Single substitutions in a minibinder directed at a VRR-NUC domain protein

The target is a VRR-NUC domain-containing protein from Bacillota, and the chain used here may represent only one domain of it. Its sequence is: MEYERDVEKYLKERIEAKGGLCWKFTSPGMQGVPDRWCTLYGIQFFVELKRDSGRLSKVQKYQIQQLQHQNVPVFVIWNKEMVDRMMCALRFRREV

The binding site joins a helix near the target's C-terminus, a neighboring strand and part of a second helix, and it mixes hydrophobic side chains with arginines and glutamines. The starting design is a helical minibinder of 75 residues: DPFAELEKLRGKLSDDTLQKIGIALIQAAANKEAEPAYKKVEEAIKEAVKDESKIPKLAKAKNELKKKYQKALSQ

Predicted complex (target, then binder):
Amino acid sequence: MEYERDVEKYLKERIEAKGGLCWKFTSPGMQGVPDRWCTLYGIQFFVELKRDSGRLSKVQKYQIQQLQHQNVPVFVIWNKEMVDRMMCALRFRREV
Amino acid sequence: DPFAELEKLRGKLSDDTLQKIGIALIQAAANKEAEPAYKKVEEAIKEAVKDESKIPKLAKAKNELKKKYQKALSQ
């Protein structure tokens, strides 16, 4: 069983190892914002960290939809394999 | 592994297009309602690797996967 804090640490380490940033994201007074704001390869994105059985709340889905309307990707991740796959997808477009 | 297969399409699809397909797969992996569309993209990647004339079918499958995920977010 993978704990959320272990996946969060792995996420941050993988992003930073490639020169990116992975910051804890908060918005006082606003509920359902993603856990992490990240950048890598010139791309800005958010990550929502979940336990295996976690579900997105209605307010979380709303915030993700709003971000996607602005062309900001949001990934919902609950294990290290998903982090690895996200890194693979981001790597397809590297800076020239 | 769909990402290993997708890597084989470098040079045949733009890096931006490859990234968008990869992102759609990762986003859909978190959504049970999108699983049938996910499987269609996996198969379309394999077909496009074998036959470049199937690339438009892959693009269509990716667009349908994106629509399924976006619909799930609006519920």

All structures and binding outcomes described here are computational predictions, and none comes from an assay.

In the starting complex, binder Leu6, Glu7, Arg10 and Leu18 gather around target Phe92, while binder Phe3 lies along the same target helix. From the binder's second helix, Ile23, Ile26 and Gln27 cover target Phe75 on the strand, and Gln19 and Gln27 form hydrogen bonds to the target backbone. Leu73, in the binder's fourth helix, meets target Ile64. Each round makes one substitution in the running best, which is initially this design.

Round 1 makes A72Q in the binder's fourth helix, where Ala72 grazes target Lys61. Predicted affinity is essentially unchanged, and the starting design remains the running best. The glutamine finds no lasting partner, and binder Gln27 loses its packing against target Phe75 at no evident cost.

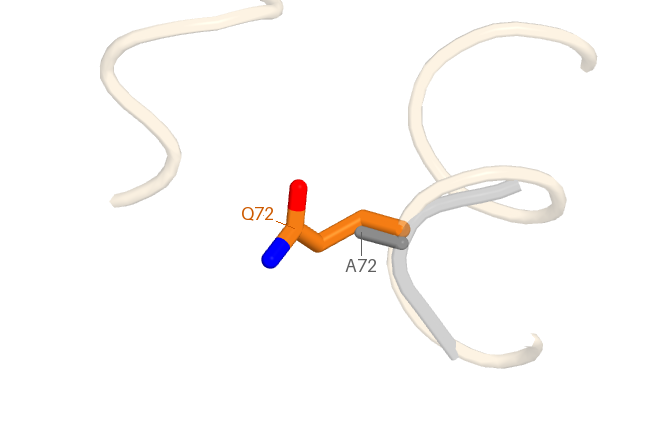
The A72Q substitution, with the old side chain in gray and the new one in orange; target residues, blue in the close-ups, are too distant to be drawn here. Dashes in these pictures mark polar contacts in a single prediction; some don't hold up in repeat predictions, and the text doesn't count them.

In round 2, Y69K replaces a fourth-helix tyrosine in light contact with target Ile64, Gln68 and Val74. The substitution is disfavored by the calculation and is set aside. The variant cannot be placed reliably on the target, so its contacts are unknown. The aromatic ring may shield this partly hydrophobic patch, or support the binder's fold, in a way that a flexible, charged lysine cannot.

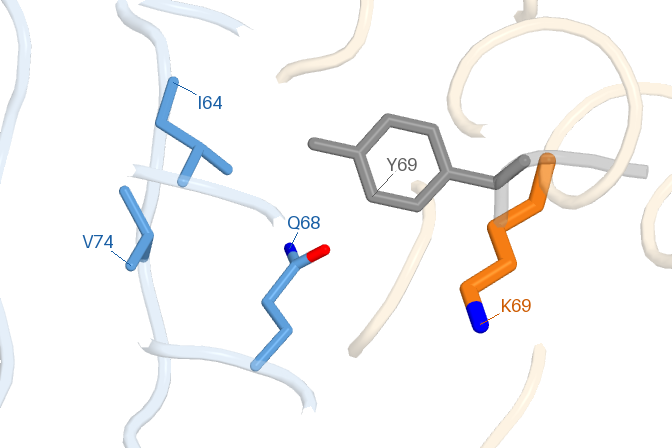
Y69K, shown with target Ile64, Gln68 and Val74.

Round 3 shortens binder Gln27 by one methylene with Q27N. The glutamine hydrogen-bonds to the backbone of target Val74 and rests against target Phe75. The calculation shows no clear preference, so Gln27 stays. Asparagine keeps the hydrogen bond but gives up the packing, while binder Gln19 gains a bond to the backbone of target Ala89 and binder Ala29 meets target Trp78. Either amide appears able to reach the strand.

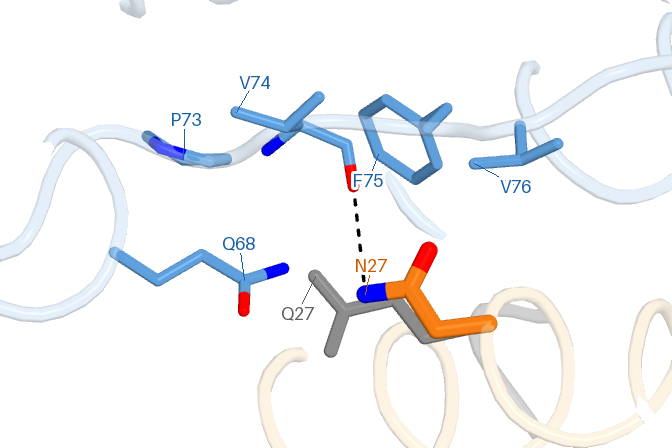
Q27N, shown with target Gln68, Pro73, Val74, Phe75 and Val76.

Round 4 introduces K68A at a fourth-helix lysine that has no persistent contact with the target. Predicted affinity increases, and the variant becomes the running best. The alanine does not engage the target either, and binder Phe3 loses its contact with target Cys88, so the contacts do not explain the gain. Alanine's strong helical propensity may steady this part of the binder.

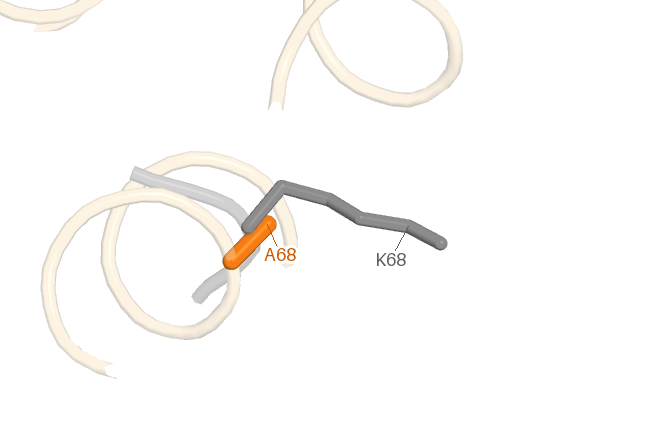
K68A, with no target residue near enough to be drawn.

In round 5, A4K places a lysine in the first helix, where binder Ala4 has no regular partner on the target. Predicted binding holds level, and the substitution is not kept. The lysine also stays clear of the interface, which probably makes its charge unimportant.

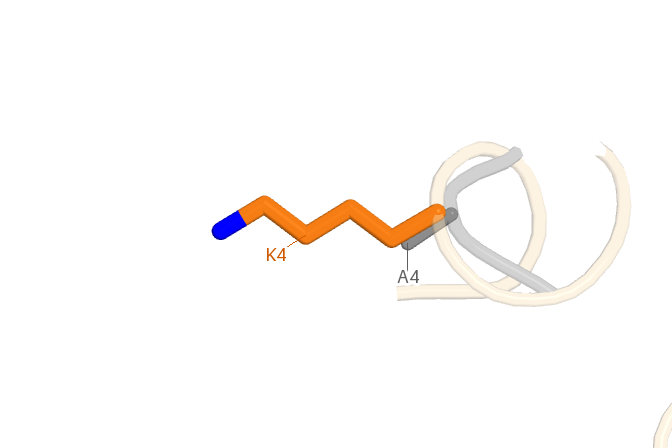
A4K, with no target residue in drawing range.

Round 6 tests A48V in the third helix, at another alanine without sustained target contact. The calculation is indifferent, leaving the running best as it is. Valine likewise makes no stable contact. Elsewhere, binder Gln19 bonds to the backbone of target Arg93 and binder Ala30 meets target Val76, while binder Phe3 leaves target Ala89, apparently with little net effect.

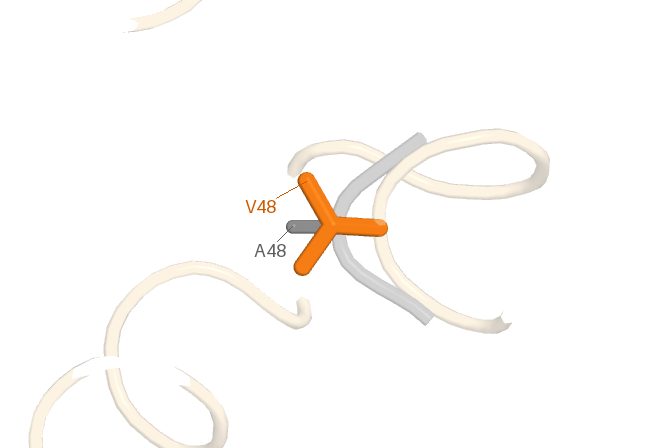
A48V, with no target residue close enough to appear.

Round 7 makes F3S in the first helix, removing a ring that lies against target Arg85 and Ala89. Predicted affinity stays about the same, and Phe3 is retained. Serine only brushes target Cys88 and Phe92, but binder Gln27 and Ala30 gain contacts with target Pro73 and Val76, respectively, and binder Tyr38 hydrogen-bonds to target Arg85. These additions may compensate, or the ring may contribute less than its contacts suggest.

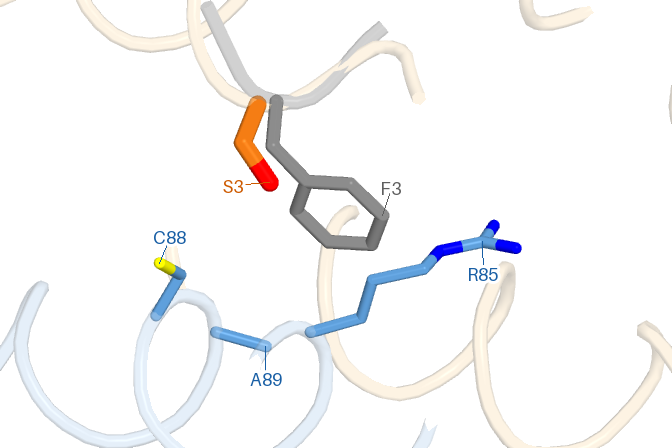
F3S, shown with target Arg85, Cys88 and Ala89.

In round 8, G22I gives a branched side chain to binder Gly22, which sits in the second helix just within reach of target Ala89. Predicted affinity decreases sharply, and glycine stays. No dependable bound arrangement emerges for the variant. The likely cause is crowding, since the two helices approach closely here and a side chain as large as isoleucine would force them apart.

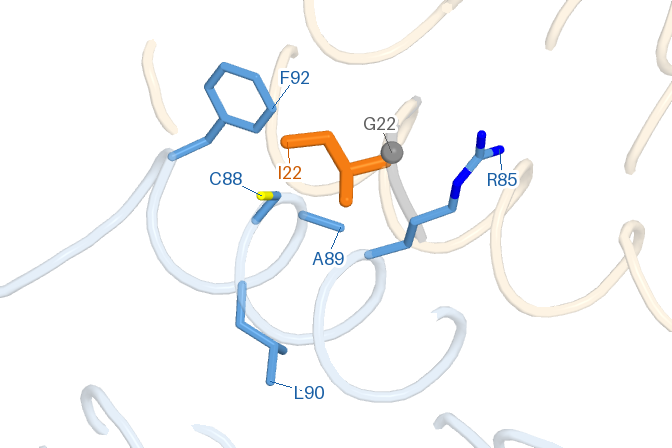
The G22I variant laid onto the earlier design's pose, with target Arg85, Cys88, Ala89, Leu90 and Phe92.

Round 9 applies L18V to a second-helix leucine that presses against target Phe92. This substitution is predicted to diminish binding and is dropped. Valine still contacts the ring, and binder Phe3, Gln19 and Ala30 gain contacts, although binder Asp15 parts from target Arg93. The shorter, beta-branched valine may fit the ring less closely, and it is generally less suited to a helix.

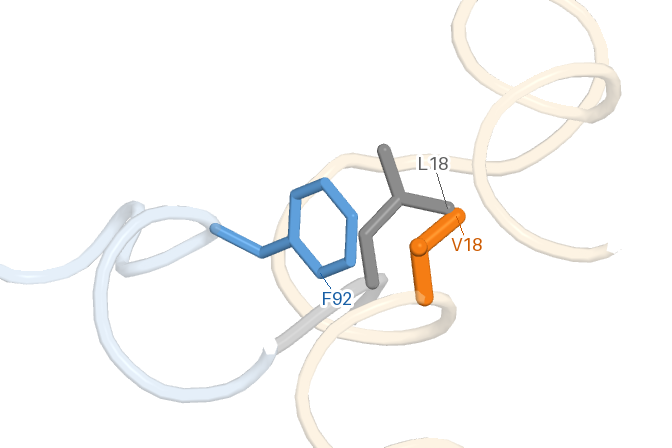
L18V, shown with target Phe92.

Round 10 makes A30G in the loop after the second helix, where binder Ala30 leans on target Trp78. The substitution is favored by the calculation and joins K68A in the running best. Glycine keeps only a glancing contact with the tryptophan, so added packing cannot account for the result. Its greater backbone freedom may let the loop turn with less strain.

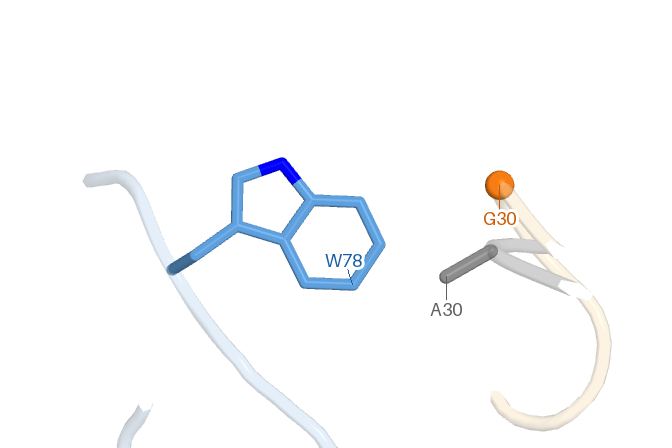
A30G, shown with target Trp78.

In round 11, Q70S shortens a fourth-helix glutamine that lightly touches target Gln65 and Gln68. There is no appreciable change in predicted affinity, and the running best keeps Gln70. Serine retains just a faint contact with target Gln65, suggesting that the longer side chain adds little at this edge of the site.

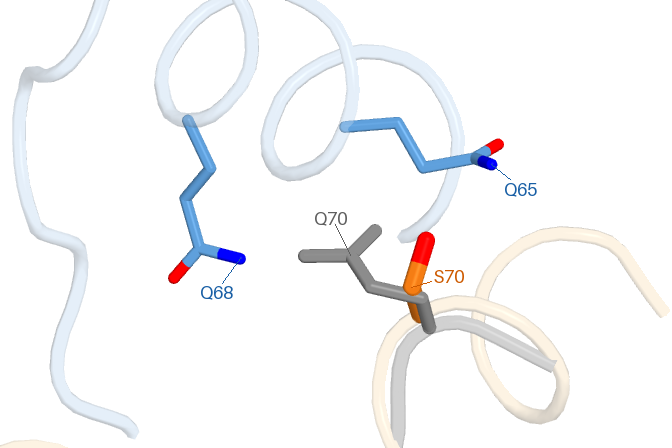
Q70S, shown with target Gln65 and Gln68.

Round 12 introduces I26A in the second helix. In the running best, binder Ile26 sits against target Phe75, Met82 and Met86. The substitution is predicted to boost binding and is carried forward with K68A and A30G. Alanine keeps the contact with target Phe75 and meets target Arg85 in place of the methionines. Binder Arg10 gains a hydrogen bond to the backbone of target Phe92, and binder Gln19 and Ile23 settle against target Leu90 and Pro73, respectively, although binder Asp1 loses a salt bridge to target Arg85. The smaller side chain plausibly allows the whole helix to seat more closely.

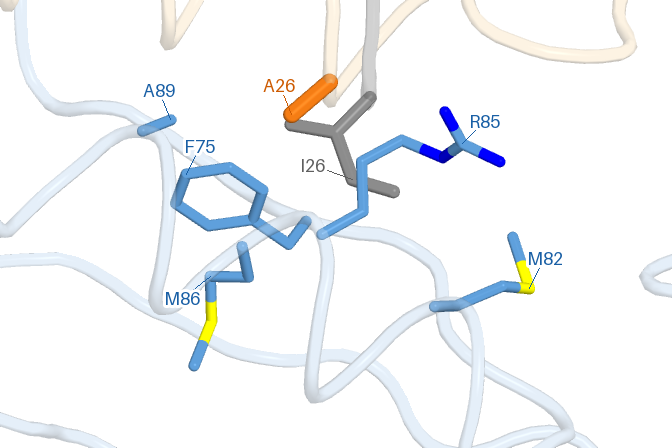
I26A, shown with target Phe75, Met82, Arg85, Met86 and Ala89.

Round 13 tests D15L near the start of the second helix, where binder Asp15 lies against target Arg93. Predicted affinity decreases, so the aspartate remains. Leucine merely skims target Phe92, Arg93 and Glu95. Binder Arg10 loses both its hydrogen bond and its packing with target Phe92, and binder Gln19 no longer rests on target Leu90. A hydrophobic residue is probably a poorer neighbor for the target arginine than an acidic one.

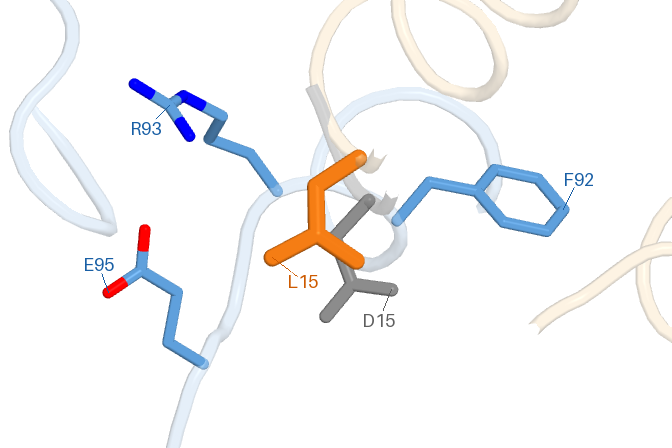
D15L, shown with target Phe92, Arg93 and Glu95.

In round 14, E7F replaces a first-helix glutamate that flanks target Phe92. The variant is strongly disfavored by the calculation and is discarded. The new phenylalanine still contacts the target ring, and the loss of packing between binder Asp15 and target Arg93 hardly explains so large an effect. One possibility is that the glutamate helps position binder Arg10, about a turn away, through a charge attraction that phenylalanine cannot supply.

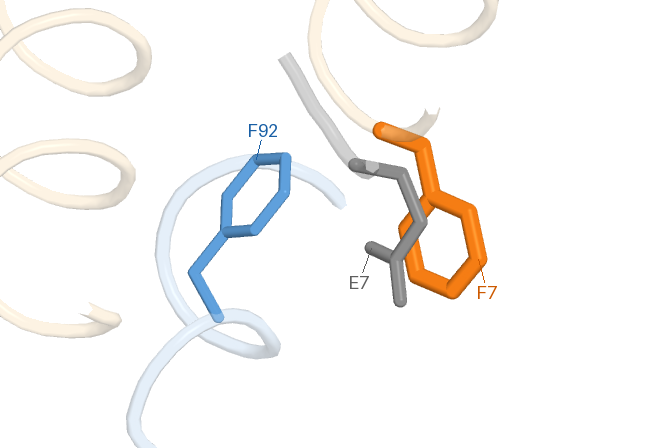
E7F, shown with target Phe92.

Round 15 returns to binder Asp15, the neighbor of target Arg93, with D15E. Predicted binding is much the same, and the running best is unchanged. Glutamate maintains the contact with the arginine, while binder Arg10 stops packing against target Phe92. Together with the leucine result, this suggests that charge or polarity matters more here than exact length.

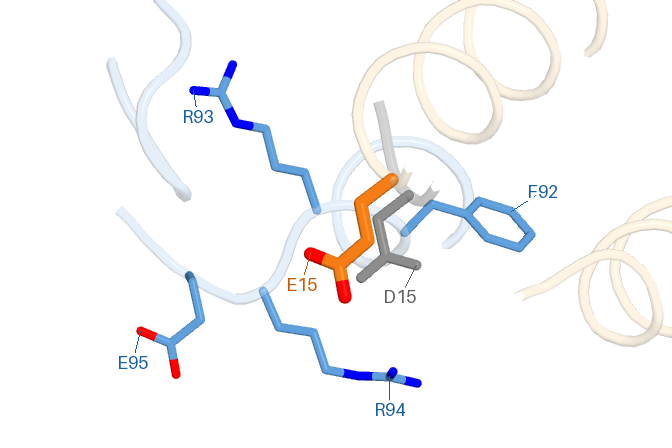
D15E, shown with target Phe92, Arg93, Arg94 and Glu95.

Round 16 makes A26G, removing the methyl group from a binder residue that contacts target Phe75 and Arg85. The change is predicted to diminish binding, and Ala26 is kept. Glycine scarcely reaches target Phe75, and binder Gln19 loses its packing against target Leu90, though binder Ser74 gains a hydrogen bond to target Gln65. The position seems to have a size optimum: isoleucine is too bulky, whereas glycine leaves a gap and may loosen the helix.

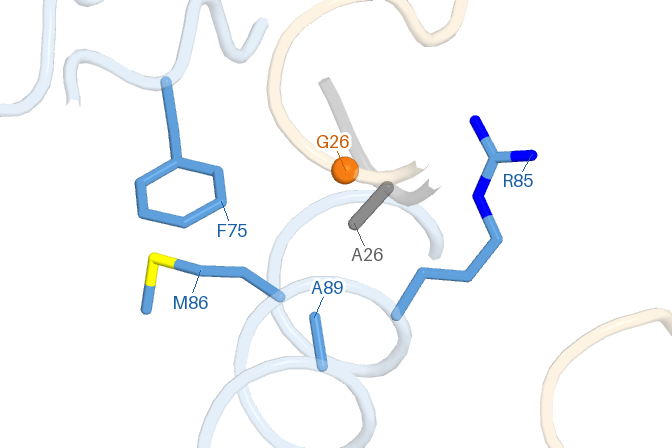
A26G, shown with target Phe75, Arg85, Met86 and Ala89.

In round 17, G22A adds a methyl group where binder Gly22 grazes target Ala89. The calculation neither favors nor disfavors it, so glycine remains. Alanine nestles against target Ala89 and Phe92, binder Gln19 also reaches target Phe92, and binder Asp1 regains its salt bridge to target Arg85. There appears to be room for a methyl group, though not for isoleucine, but the extra contacts bring no predicted benefit.

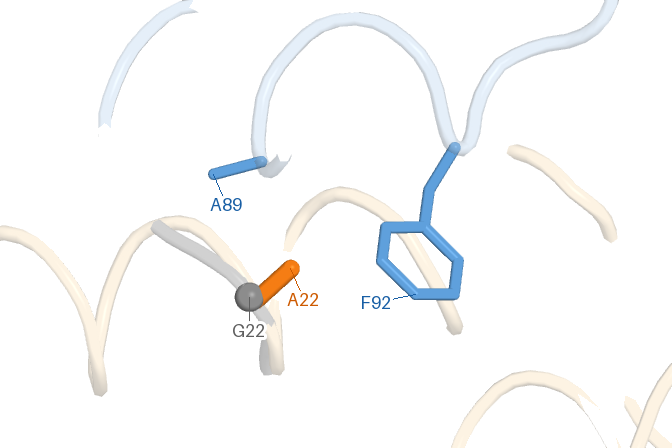
G22A, shown with target Ala89 and Phe92.

Round 18 revisits binder Leu18, which abuts target Phe92, with L18M. Predicted affinity is comparable, and leucine is retained. Methionine preserves that contact, while binder Arg10 loses its packing against the same ring and binder Asp1 pairs with target Arg85. Unlike valine, both leucine and methionine have good reach and no beta branch, which may be why either serves.

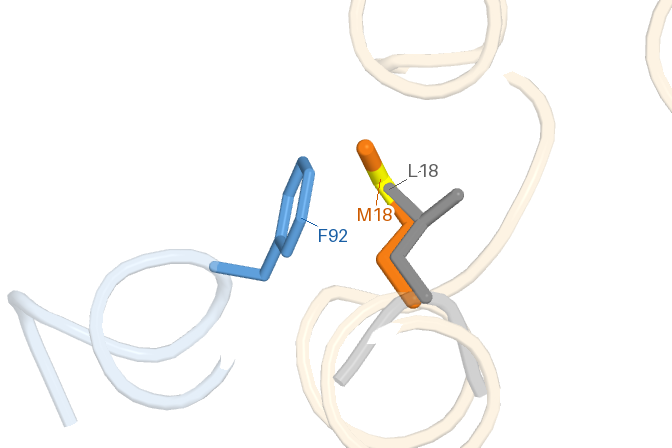
L18M, shown with target Phe92.

Round 19 adds a hydroxyl with F3Y, at a binder ring that now touches target Arg85, Cys88, Ala89 and Phe92. Little changes in predicted binding, and the substitution is not adopted. Tyrosine holds these contacts except the one with target Phe92. Since serine is also tolerated in an earlier background, this position seems permissive.

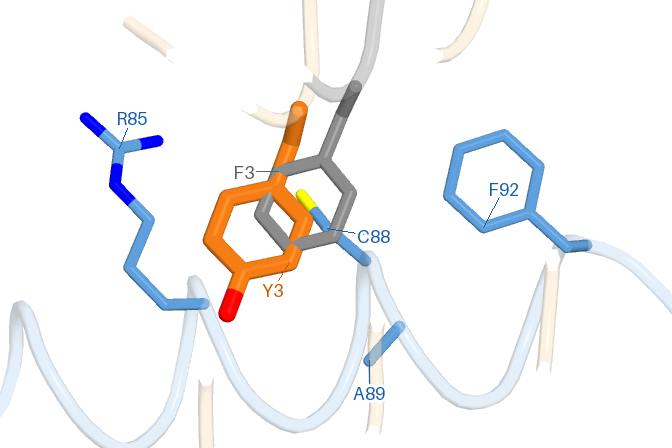
F3Y, shown with target Arg85, Cys88, Ala89 and Phe92.

The best design overall carries I26A, A30G and K68A. The calculation favors it over the starting design by a wide margin and models its interface with confidence. Its sequence is: DPFAELEKLRGKLSDDTLQKIGIALAQAAGNKEAEPAYKKVEEAIKEAVKDESKIPKLAKAKNELKKAYQKALSQ

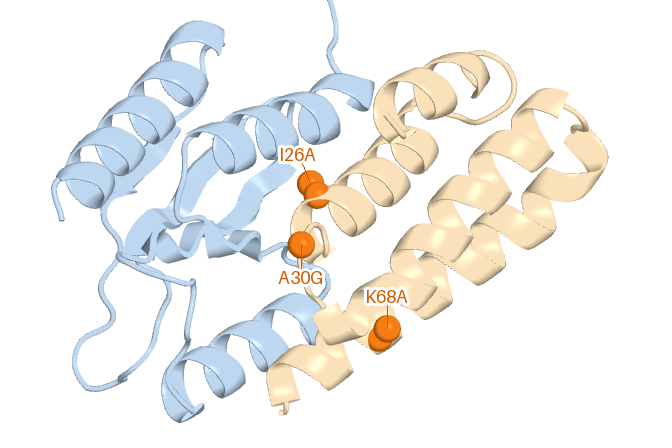
The final complex, with the target in pale blue, the binder in pale orange and the side chains that differ from the start as orange spheres.

Against this target, the predictions favor a binder whose second helix lies close to the surface, linking two aromatic anchors. Target Phe92 is surrounded by binder Phe3, Leu6, Glu7, Arg10 and Leu18. Within that group, position 18 is better served by leucine or methionine than by valine, position 7 strongly prefers glutamate to phenylalanine, and position 3 accepts either a ring or a small polar residue. Target Phe75 is covered by binder Ile23, Ala26 and Gln27, with alanine preferred at position 26 over both isoleucine and glycine.

Polar residues complete the modelled interface. The amides at binder positions 19 and 27 hydrogen-bond to the backbone of target Leu90 and Val74, and acidic residues at binder positions 15 and 16 face target Arg93, the latter forming a salt bridge. Binder Gln70 and Leu73 meet target Gln65 and Ile64 at the edge of the site. Glycine at binder position 30 and alanine at 68 are favored too, perhaps through their effects on the binder's own backbone. The predictions argue against leucine at binder position 15, lysine in place of binder Tyr69 and especially a bulky residue at binder position 22, where glycine or alanine fits against target Ala89.